# Fitting an antibody Fv to an ELM2 domain-containing protein

A glutamine on a target helix marks this site: it is a polar residue among leucines, isoleucines and a methionine, and both CDR-H2 and CDR-H3 of the starting antibody rest against it. The target is an ELM2 domain-containing protein from Alkaliphilus, and the sequence may be only one domain of it.

Target sequence: MMELQLAKNKLVADNYTCVVVSKGVVCYTSVEKGIKPLMLPLMQDKNIFSNMVLADKIIGKAAALLVIYSGITKVYADTMSSEAKKIFEKNNVHYEYQVEVPYILNRDKTSICPIEKLVEKIDSPDDAYNEIKEFLIK

Starting Fv: VH: QVQLKESGPGLVAPSQSLSITCTVSGFSLTSANVHWVRQPPGKGLEWLGVIEILGDTYYNSALMSRVSISKDNSKSQVFLKMKSLQTDDTAMYYCARLVLANLKIARIMDYWGQGTSVTVSS VL: QAVVTQESALTTSPGETVTLTCRSSTGAVGDGNYANWVQEKPDHLFTGLIGGTTKRFPGVPARFSGSLIGDKAALTITGAQTEDEAIYFCALSTEHTSVFGGGTKLTVL

Modelled complex:
């Protein structure tokens, strides 16, 4: 509610890709692209985002599964995929977005994002985290 | 128990290259970032760079043409290399870990190695 | 290209409260950067005190606290002790990089 609006405002005003808010305070920001803003902190501490609020430029299925994995309870995205919405609805996560798209594309917009393809047939948050981690440490 | 230990050459001739190894224990290099910092005699600390969990590196812009950092996760080792050494590169060299334990993430070194002395002299 | 500025030296006495400050040349501390405080004692003994501007590391005495004062980060020692005589470095960190200040020599007489 108020925390989600703070996260959204900070994301837009300061051109971050990722903003996390807890207890009315911006506690994490990133300008990294893709899944790294969520994965790097989660790889260091699974509970680092527990019960917090996220604003992100783009939330696809992979990010949505990481939201569930991490215990984030409310999200905003500039762009959200249809699969991300389904995940949030199924898991009772509050979500808002500016634009819905069927797929998250790669940077060149020539094909589906590699991370989205990696998790295409994964429904478990724990499995998604492990697969994304394995992919990134290669 | 978290520990870091630097091992280096001690004495290096001008124009030569420096290699220092940081051996870590008590944590995984896939769960924490490692920073390199130096302290010239009688002066303050200078941040050299970081190697992150996934192997991405970031460097002090004043030094980035001469510094490289790499690691071997399986050996629990982080490597600092510097080229074209000069006498003003004489310093104590440290590796340090950052712990991300909570909301207001500590992004600076909570555990430090003992340091290794490097003297650049003919 | 940020420059981090600290007092070069401060003197206090046992039992007194002393505040060390840390300023960035590029703007206020706290919005996209975070202050960390490190204590250096003789023989190059470095101990992390404060991270994330306000978070005390485990095992650090409660007399050490971190805060924001105006545009600056601050380290406050409430009830200074003789063993607090040390050099205190501030580092301002962004997502990927860090810049150290020149350090403050604290003398406790």
């Amino acid at each position: 509610m108020m925390e989600l609006q703070l996260a959204k405002n900070k994301l837009v005003a300061d051109n971050y890709t990722c903003v996390v808010v807890s207890k009315g305070v911006v506690c994490y920001t990133s300008v990294e692209k893709g899944i790294k803003p969520l994965m790097l902190p989660l790889m260091q501490d699974k509970n680092i985002f527990s019960n917090m609020v996220l604003a992100d430029k783009i939330i696809g299925k992979a990010a949505a599964l990481l939201v569930i994995y991490s215990g984030i309870t409310k999200v905003y995205a500039d762009t959200m995929s249809s699969e991300a919405k389904k995940i949030f609805e199924k898991n009772n996560v509050h979500y808002e977005y500016q634009v819905e798209v069927p797929y998250i594309l790669n940077r060149d917009k020539t094909s589906i994002c590699p991370i989205e393809k990696l998790v295409e047939k994964i429904d478990s948050p724990d499995d998604a985290y492990n697969e994304i981690k394995e992919f990134l440490i290669k | 128990q978290v520990q870091l230990k630097e091992s280096g050459p001690g004495l290096v001739a001008p124009s030569q290259s420096l290699s220092i190894t940081c051996t870590v224990s008590g944590f995984s290099l896939t769960s924490a970032n490692v920073h390199w910092v130096r302290q010239p005699p009688g002066k303050g600390l200078e941040w050299l760079g970081v190697i992150e969990i996934l192997g991405d590196t970031y460097y002090n812009s004043a030094l980035m043409s001469r510094v490289s950092i790499s690691k071997d996760n399986s050996k629990s080792q982080v490597f600092l290399k510097m080229k074209s050494l000069q006498t003003d590169d004489t310093a104590m060299y440290y590796c340090a870990r950052l712990v991300l334990a909570n909301l207001k993430i500590a992004r600076i070194m909570d555990y430090w190695g003992q340091g290794t002395s490097v003297t650049v002299s003919s | 290209q940020a420059v981090v500025t600290q007092e070069s030296a401060l003197t206090t006495s046992p039992g007194e409260t002393v505040t060390l400050t840390c300023r960035s040349s590029t703007g206020a501390v706290g919005d996209g950067n975070y202050a960390n405080w490190v204590q250096e004692k003789p023989d190059h003994l470095f101990t992390g005190l404060i991270g994330g501007t306000t978070k005390r590391f485990p095992g650090v005495p409660a007399r050490f606290s971190g805060s924001l004062i105006g545009d600056k980060a601050a380290l406050t020692i409430t009830g200074a002790q003789t063993e607090d005589e040390a050099i205190y470095f501030c580092a301002l960190s962004t997502e990927h990089t860090s810049v150290f200040g020149g350090g403050t020599k604290l003398t406790v007489l």

Binding has not been measured, and every structure and outcome here is a computed prediction. Antibody residues are labelled HC for the heavy chain or LC for the light chain, and are numbered sequentially along each chain. Unlabelled residues belong to the target.

## Mutant 1: HC threonine 30 to glutamate

HC Thr30, in CDR-H1, only grazes target Met43. With glutamate, the modelled interface improves, and the substitution is kept. HC Glu30 makes the same marginal contact, so the contacts do not explain the gain.

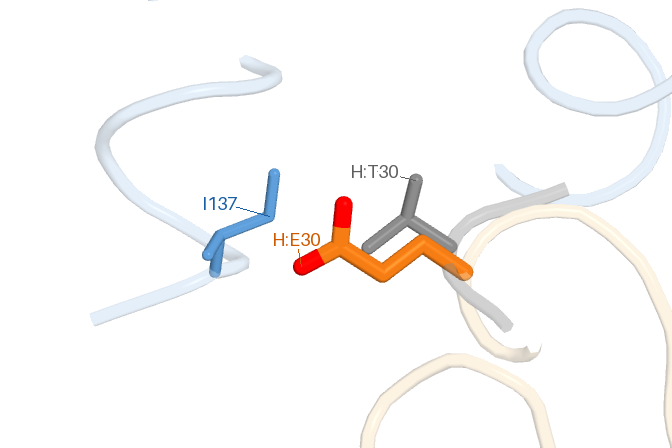
HC threonine 30 to glutamate beside target Ile137, with the old side chain gray, the new one orange and the target blue. These views use one predicted model apiece and draw its polar contacts as dashes; the text follows the consensus of the predictions, so the two can differ.

## Mutant 2: HC leucine 54 to proline, HC leucine 100 to aspartate, LC glycine 32 to serine

HC Leu54 in CDR-H2 lies against Leu40, Met43, Leu136 and Ile137. HC Leu100 in CDR-H3 contacts Pro41 and Gln44, with a backbone hydrogen bond to the latter, while LC Gly32 in CDR-L1 skims Tyr16 and Thr29.

Predicted affinity is far lower, and the mutant is dropped. The antibody can no longer be placed reliably. Removing two leucines from largely nonpolar surfaces is the likely cause, although no substitution can be blamed individually.

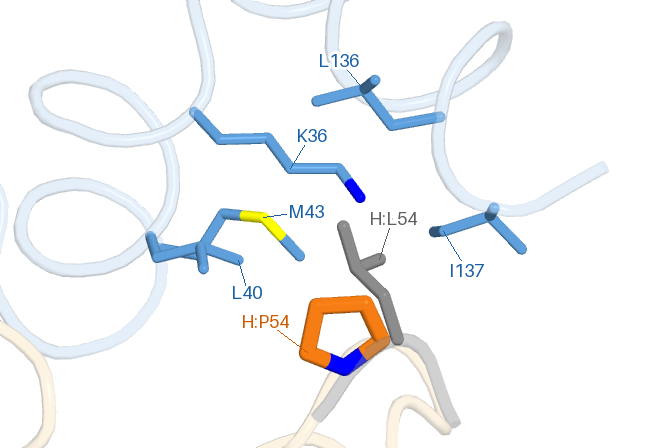
HC leucine 54 to proline, laid onto the earlier pose, with target Lys36, Leu40, Met43, Leu136 and Ile137.

## Mutant 3: HC isoleucine 53 to glutamine

HC Ile53 in CDR-H2 leans on Gln44. The modelled interface improves greatly, making this the best design so far.

HC Gln53 packs against Leu40 and hydrogen-bonds to its backbone, which an isoleucine side chain cannot do. Nearby, HC Glu30 gains a salt bridge to Lys133 and contact with Ile137, and HC Glu52 pairs with Lys36. HC Leu100 loses its packing on Gln44, as does LC His96 on Glu32. The amide probably anchors CDR-H2 more precisely against the helix.

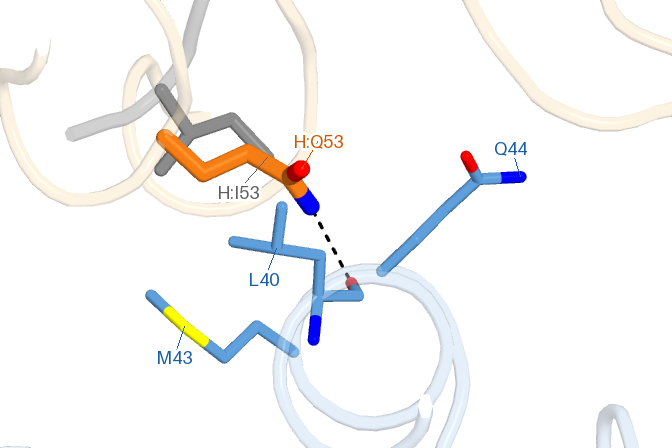
HC isoleucine 53 to glutamine, with target Leu40, Met43 and Gln44.

## Mutant 4: HC leucine 100 to glutamine

HC Leu100 now touches Pro41 and Ile48 while its backbone bonds to Gln44. Glutamine gives a much lower predicted affinity, so leucine stays. The backbone bond survives, but the new side chain lies against Gln44 and gives up Pro41 and Ile48. That patch seems to need a hydrocarbon partner, which also fits mutant 2.

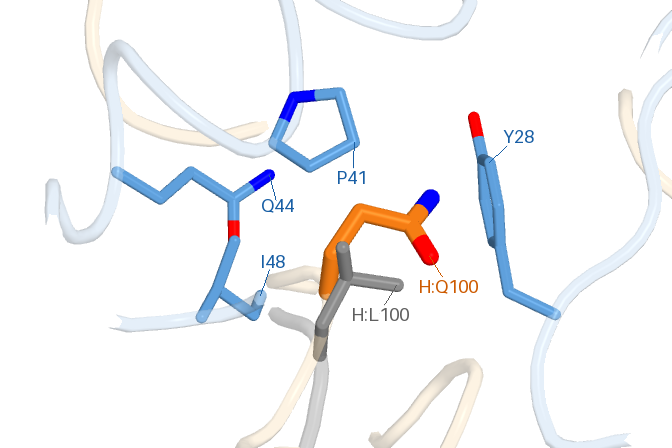
HC leucine 100 to glutamine, with target Tyr28, Pro41, Gln44 and Ile48.

## Mutant 5: HC leucine 103 to phenylalanine

HC Leu103 in CDR-H3 has no consistent partner on the target. Predicted affinity is higher with phenylalanine, which is carried forward.

The ring reaches Lys23 and Val25. In addition, HC Ile105 forms a main-chain hydrogen bond with Cys27, and LC Asp31 packs against Lys10. The larger side chain may help settle the loop along the target's strand.

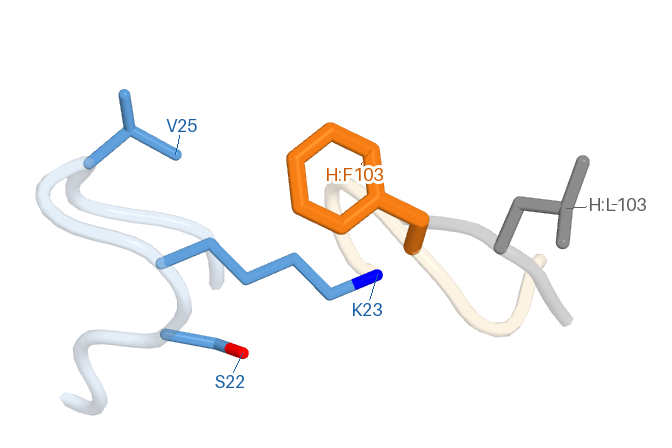
HC leucine 103 to phenylalanine, with target Ser22, Lys23 and Val25.

## Mutant 6: HC valine 99 to tyrosine

HC Val99, near the start of CDR-H3, just brushes Gln44. Here the modelled interface deteriorates, and valine is retained. The tyrosine packs against Gln44 and LC Tyr34 gains a hydrogen bond to Thr29, but HC Phe103 comes off Val25. Accommodating the ring in this pose may disturb the rest of the loop.

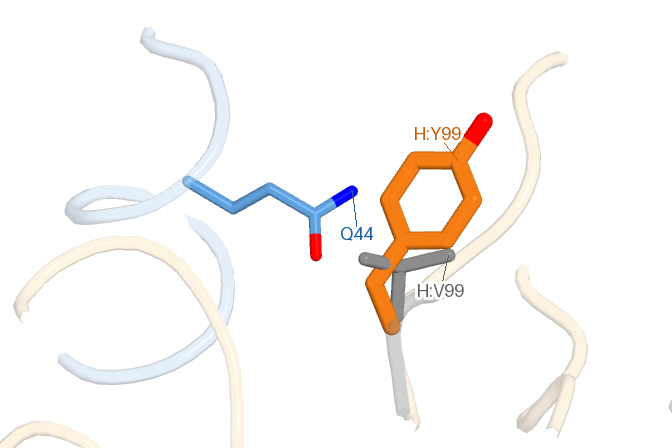
HC valine 99 to tyrosine, with target Gln44.

## Mutant 7: HC isoleucine 108 to lysine

HC Ile108, toward the other end of CDR-H3, makes no lasting target contact. Lysine leaves predicted affinity lower and is not adopted.

It only approaches Gln44 and Asp45, and the pose shifts. HC Leu100 gains contact with Gln44, and HC Asn102 with Tyr28 and Thr29. However, HC Glu52 loses its salt bridge to Lys36, and HC Leu54 and HC Asp56 lose their bonds to Lys138. The shift apparently costs CDR-H2 more than it gives CDR-H3.

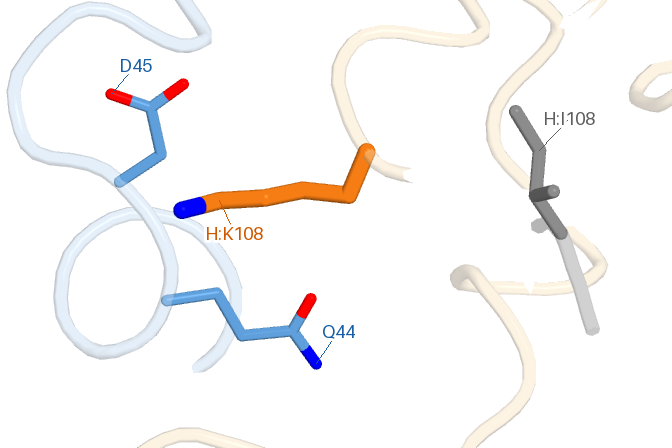
HC isoleucine 108 to lysine, the old binder laid onto the new pose, with target Gln44 and Asp45.

## Mutant 8: HC serine 31 to aspartate

HC Ser31 in CDR-H1 lightly touches Met43 and Gln44. The modelled interface deteriorates sharply, and serine stays.

Aspartate adds only a glancing contact with Lys133, while its neighbour HC Glu30 loses the salt bridge to that lysine. The CDR-H2 bonds to Lys138 also go, though LC His96 regains its packing on Glu32. Adjacent carboxylates may repel each other and unsettle this edge of the interface.

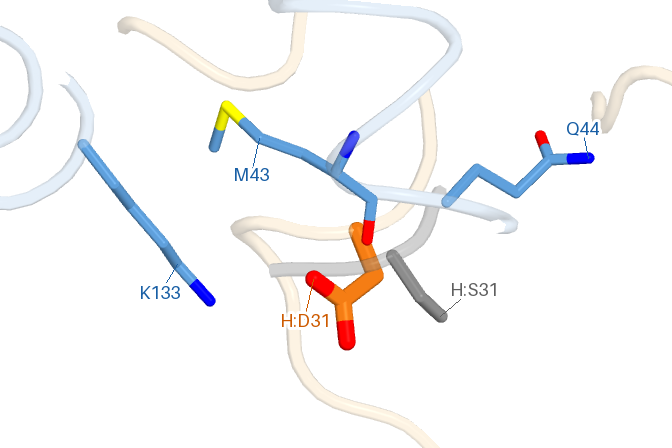
HC serine 31 to aspartate, with target Met43, Gln44 and Lys133.

## Mutant 9: HC valine 99 to arginine

In the best design so far, still mutant 5, HC Val99 scarcely reaches Gln44. Predicted affinity is lower with arginine, so it is discarded. It engages Gln44 no better and finds no salt bridge. HC Ile105 picks up Met52, but the bonds to Lys138 are again lost. The added bulk and charge seem to perturb the fit for little return.

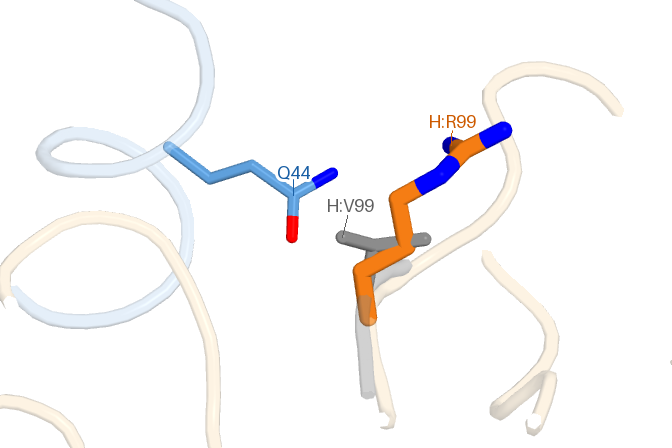
HC valine 99 to arginine, with target Gln44.

## Mutant 10: HC valine 99 to tyrosine, HC isoleucine 105 to asparagine, HC isoleucine 108 to lysine

HC Val99 and HC Ile108 have little or no target contact. HC Ile105, also in CDR-H3, rests on Tyr28, Ile48 and Phe49 and pairs its backbone with that of Cys27. Together the substitutions improve the modelled interface, and all three are kept.

The pose shifts. HC Tyr99 hydrogen-bonds to Asp45, HC Lys108 bonds to the Gln44 backbone, and both pack against Asp45. HC Asn105 retains only Ile48, while HC Phe103 moves onto Tyr28 and Ile48, and HC Leu100 regains Gln44. The salt bridges from HC Glu30 and HC Glu52 are lost, along with the bond from HC Leu54 to Lys138.

The tyrosine and lysine each lower predicted affinity alone, so their value depends on context. Perhaps asparagine frees the nonpolar patch for HC Phe103 and lets the loop reseat, but no mutant tests it separately.

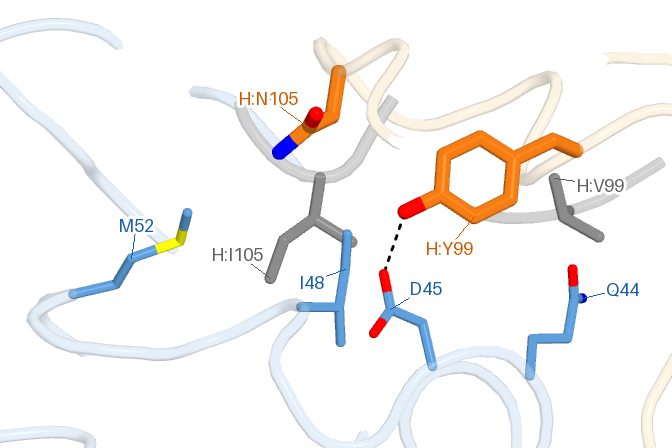
HC isoleucine 105 to asparagine and HC valine 99 to tyrosine, the old binder laid onto the new pose, with target Gln44, Asp45, Ile48 and Met52.

## Mutant 11: HC phenylalanine 103 to leucine

HC Phe103 now covers Cys27, Tyr28, Ile48 and Phe49. On returning to leucine, predicted affinity is lower, so the ring remains. Leucine reaches only Tyr28 and Ile48, and HC Leu100 slips off Pro41. Phenylalanine is thus preferred in both poses, probably because it spans more surface.

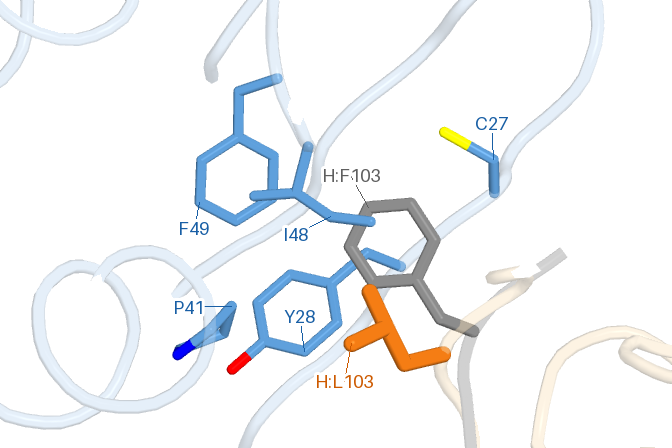
HC phenylalanine 103 to leucine, with target Cys27, Tyr28, Pro41, Ile48 and Phe49.

## Mutant 12: HC glutamate 52 to valine, HC aspartate 56 to valine, HC tyrosine 99 to isoleucine

In CDR-H2, HC Glu52 grazes Leu40 and HC Asp56 forms a salt bridge with Lys36. HC Tyr99 bonds to and packs against Asp45. The modelled interface deteriorates severely, and none of these substitutions is kept.

The antibody adopts a different pose, with HC Val52 just reaching Tyr28, HC Val56 on Pro41 and HC Ile99 without a stable partner. The lost polar pairings probably help set the orientation, though their separate contributions are unknown.

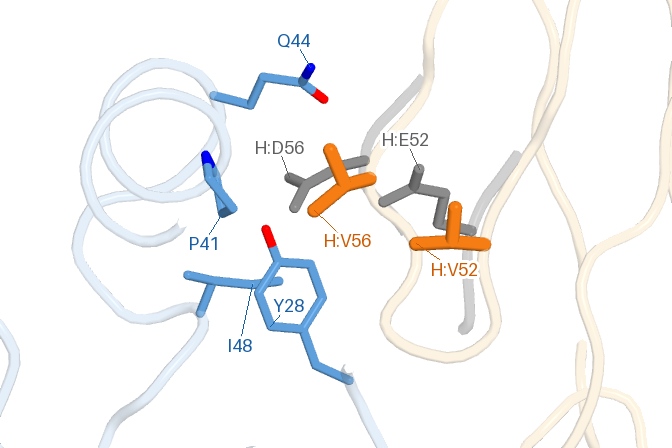
HC aspartate 56 to valine and HC glutamate 52 to valine, the old binder laid onto the new pose, with target Tyr28, Pro41, Gln44 and Ile48.

## Mutant 13: LC glutamate 95 to arginine

LC Glu95 in CDR-L3 hydrogen-bonds to Ser30 and the Val31 backbone, close to the like charge of Glu32. Reversing the charge gives lower predicted affinity, and glutamate stays.

Arginine bonds to the side chain and backbone of Thr29 without pairing with Glu32. HC Gln53 gains a bond to Gln44 and HC Arg107 reaches Ile48. Against that, HC Asp56 loses its salt bridge, LC His96 its bond to Glu32, and LC Asp31 its packing on Lys10. The existing network seems to outweigh any relief of repulsion.

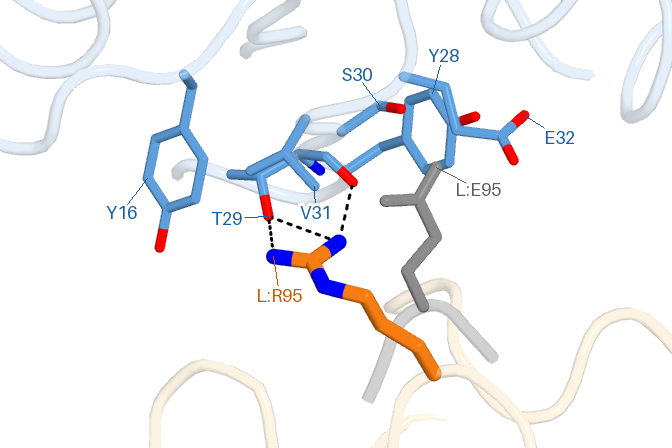
LC glutamate 95 to arginine, with target Tyr16, Tyr28, Thr29, Ser30, Val31 and Glu32.

## Mutant 14: HC arginine 107 to lysine

HC Arg107 in CDR-H3 forms a salt bridge with Asp45 and lies against Asn47. With lysine the modelled interface deteriorates, so arginine is retained. The lysine holds neither partner, and HC Lys108 loses its packing on Asp45. Charge alone appears insufficient without arginine's reach and broad guanidinium group.

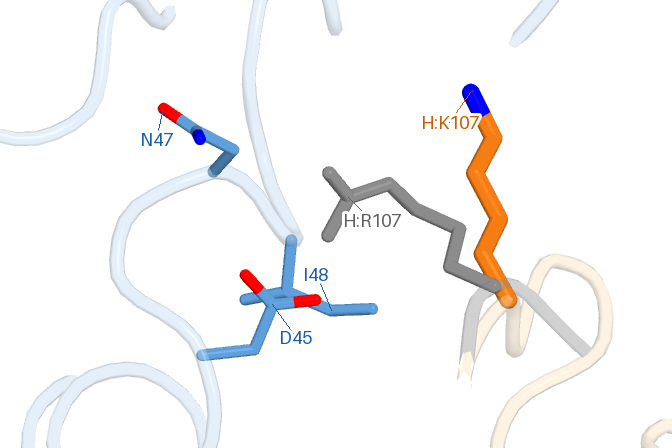
HC arginine 107 to lysine, with target Asp45, Asn47 and Ile48.

## What the predictions favor

The best design overall is mutant 10, with far higher predicted affinity than the start. Its substitutions are all in the HC: Glu30, Gln53, Tyr99, Phe103, Asn105 and Lys108.

Final Fv: VH: QVQLKESGPGLVAPSQSLSITCTVSGFSLESANVHWVRQPPGKGLEWLGVIEQLGDTYYNSALMSRVSISKDNSKSQVFLKMKSLQTDDTAMYYCARLYLANFKNARKMDYWGQGTSVTVSS VL: QAVVTQESALTTSPGETVTLTCRSSTGAVGDGNYANWVQEKPDHLFTGLIGGTTKRFPGVPARFSGSLIGDKAALTITGAQTEDEAIYFCALSTEHTSVFGGGTKLTVL

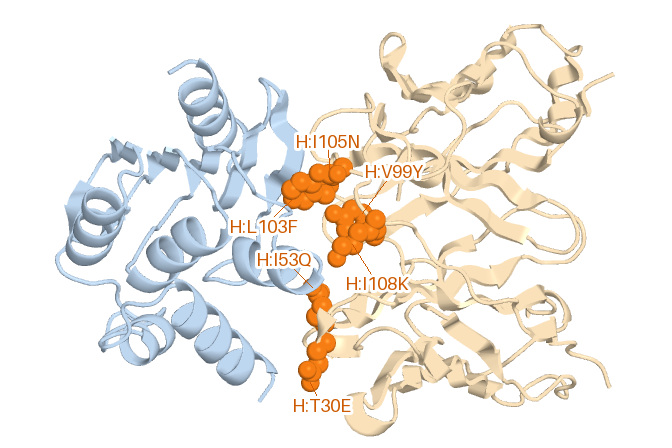
The final complex, with the target pale blue, the antibody pale orange and side chains that differ from the start as orange spheres.

The predictions favor nonpolar side chains on the target's hydrophobic patches: HC Leu54 against Leu40, Leu136 and Ile137, HC Leu100 against Pro41 and Ile48, and an aromatic ring at HC 103 over Tyr28, Ile48 and Phe49.

Around these, they favor well-placed polar groups: glutamine at HC 53 for the Leu40 backbone, arginine at HC 107 for Asp45, glutamate at LC 95 for Ser30 and Val31, and probably aspartate at HC 56 for Lys36. Glutamate at HC 30 helps for less clear reasons. HC Tyr99, HC Asn105 and HC Lys108 are supported only as a set.

They disfavor a polar side chain at HC 100, an aspartate beside HC Glu30, isolated bulky or charged substitutions at HC 99 or HC 108, and wholesale replacement of the polar anchors with hydrophobic residues.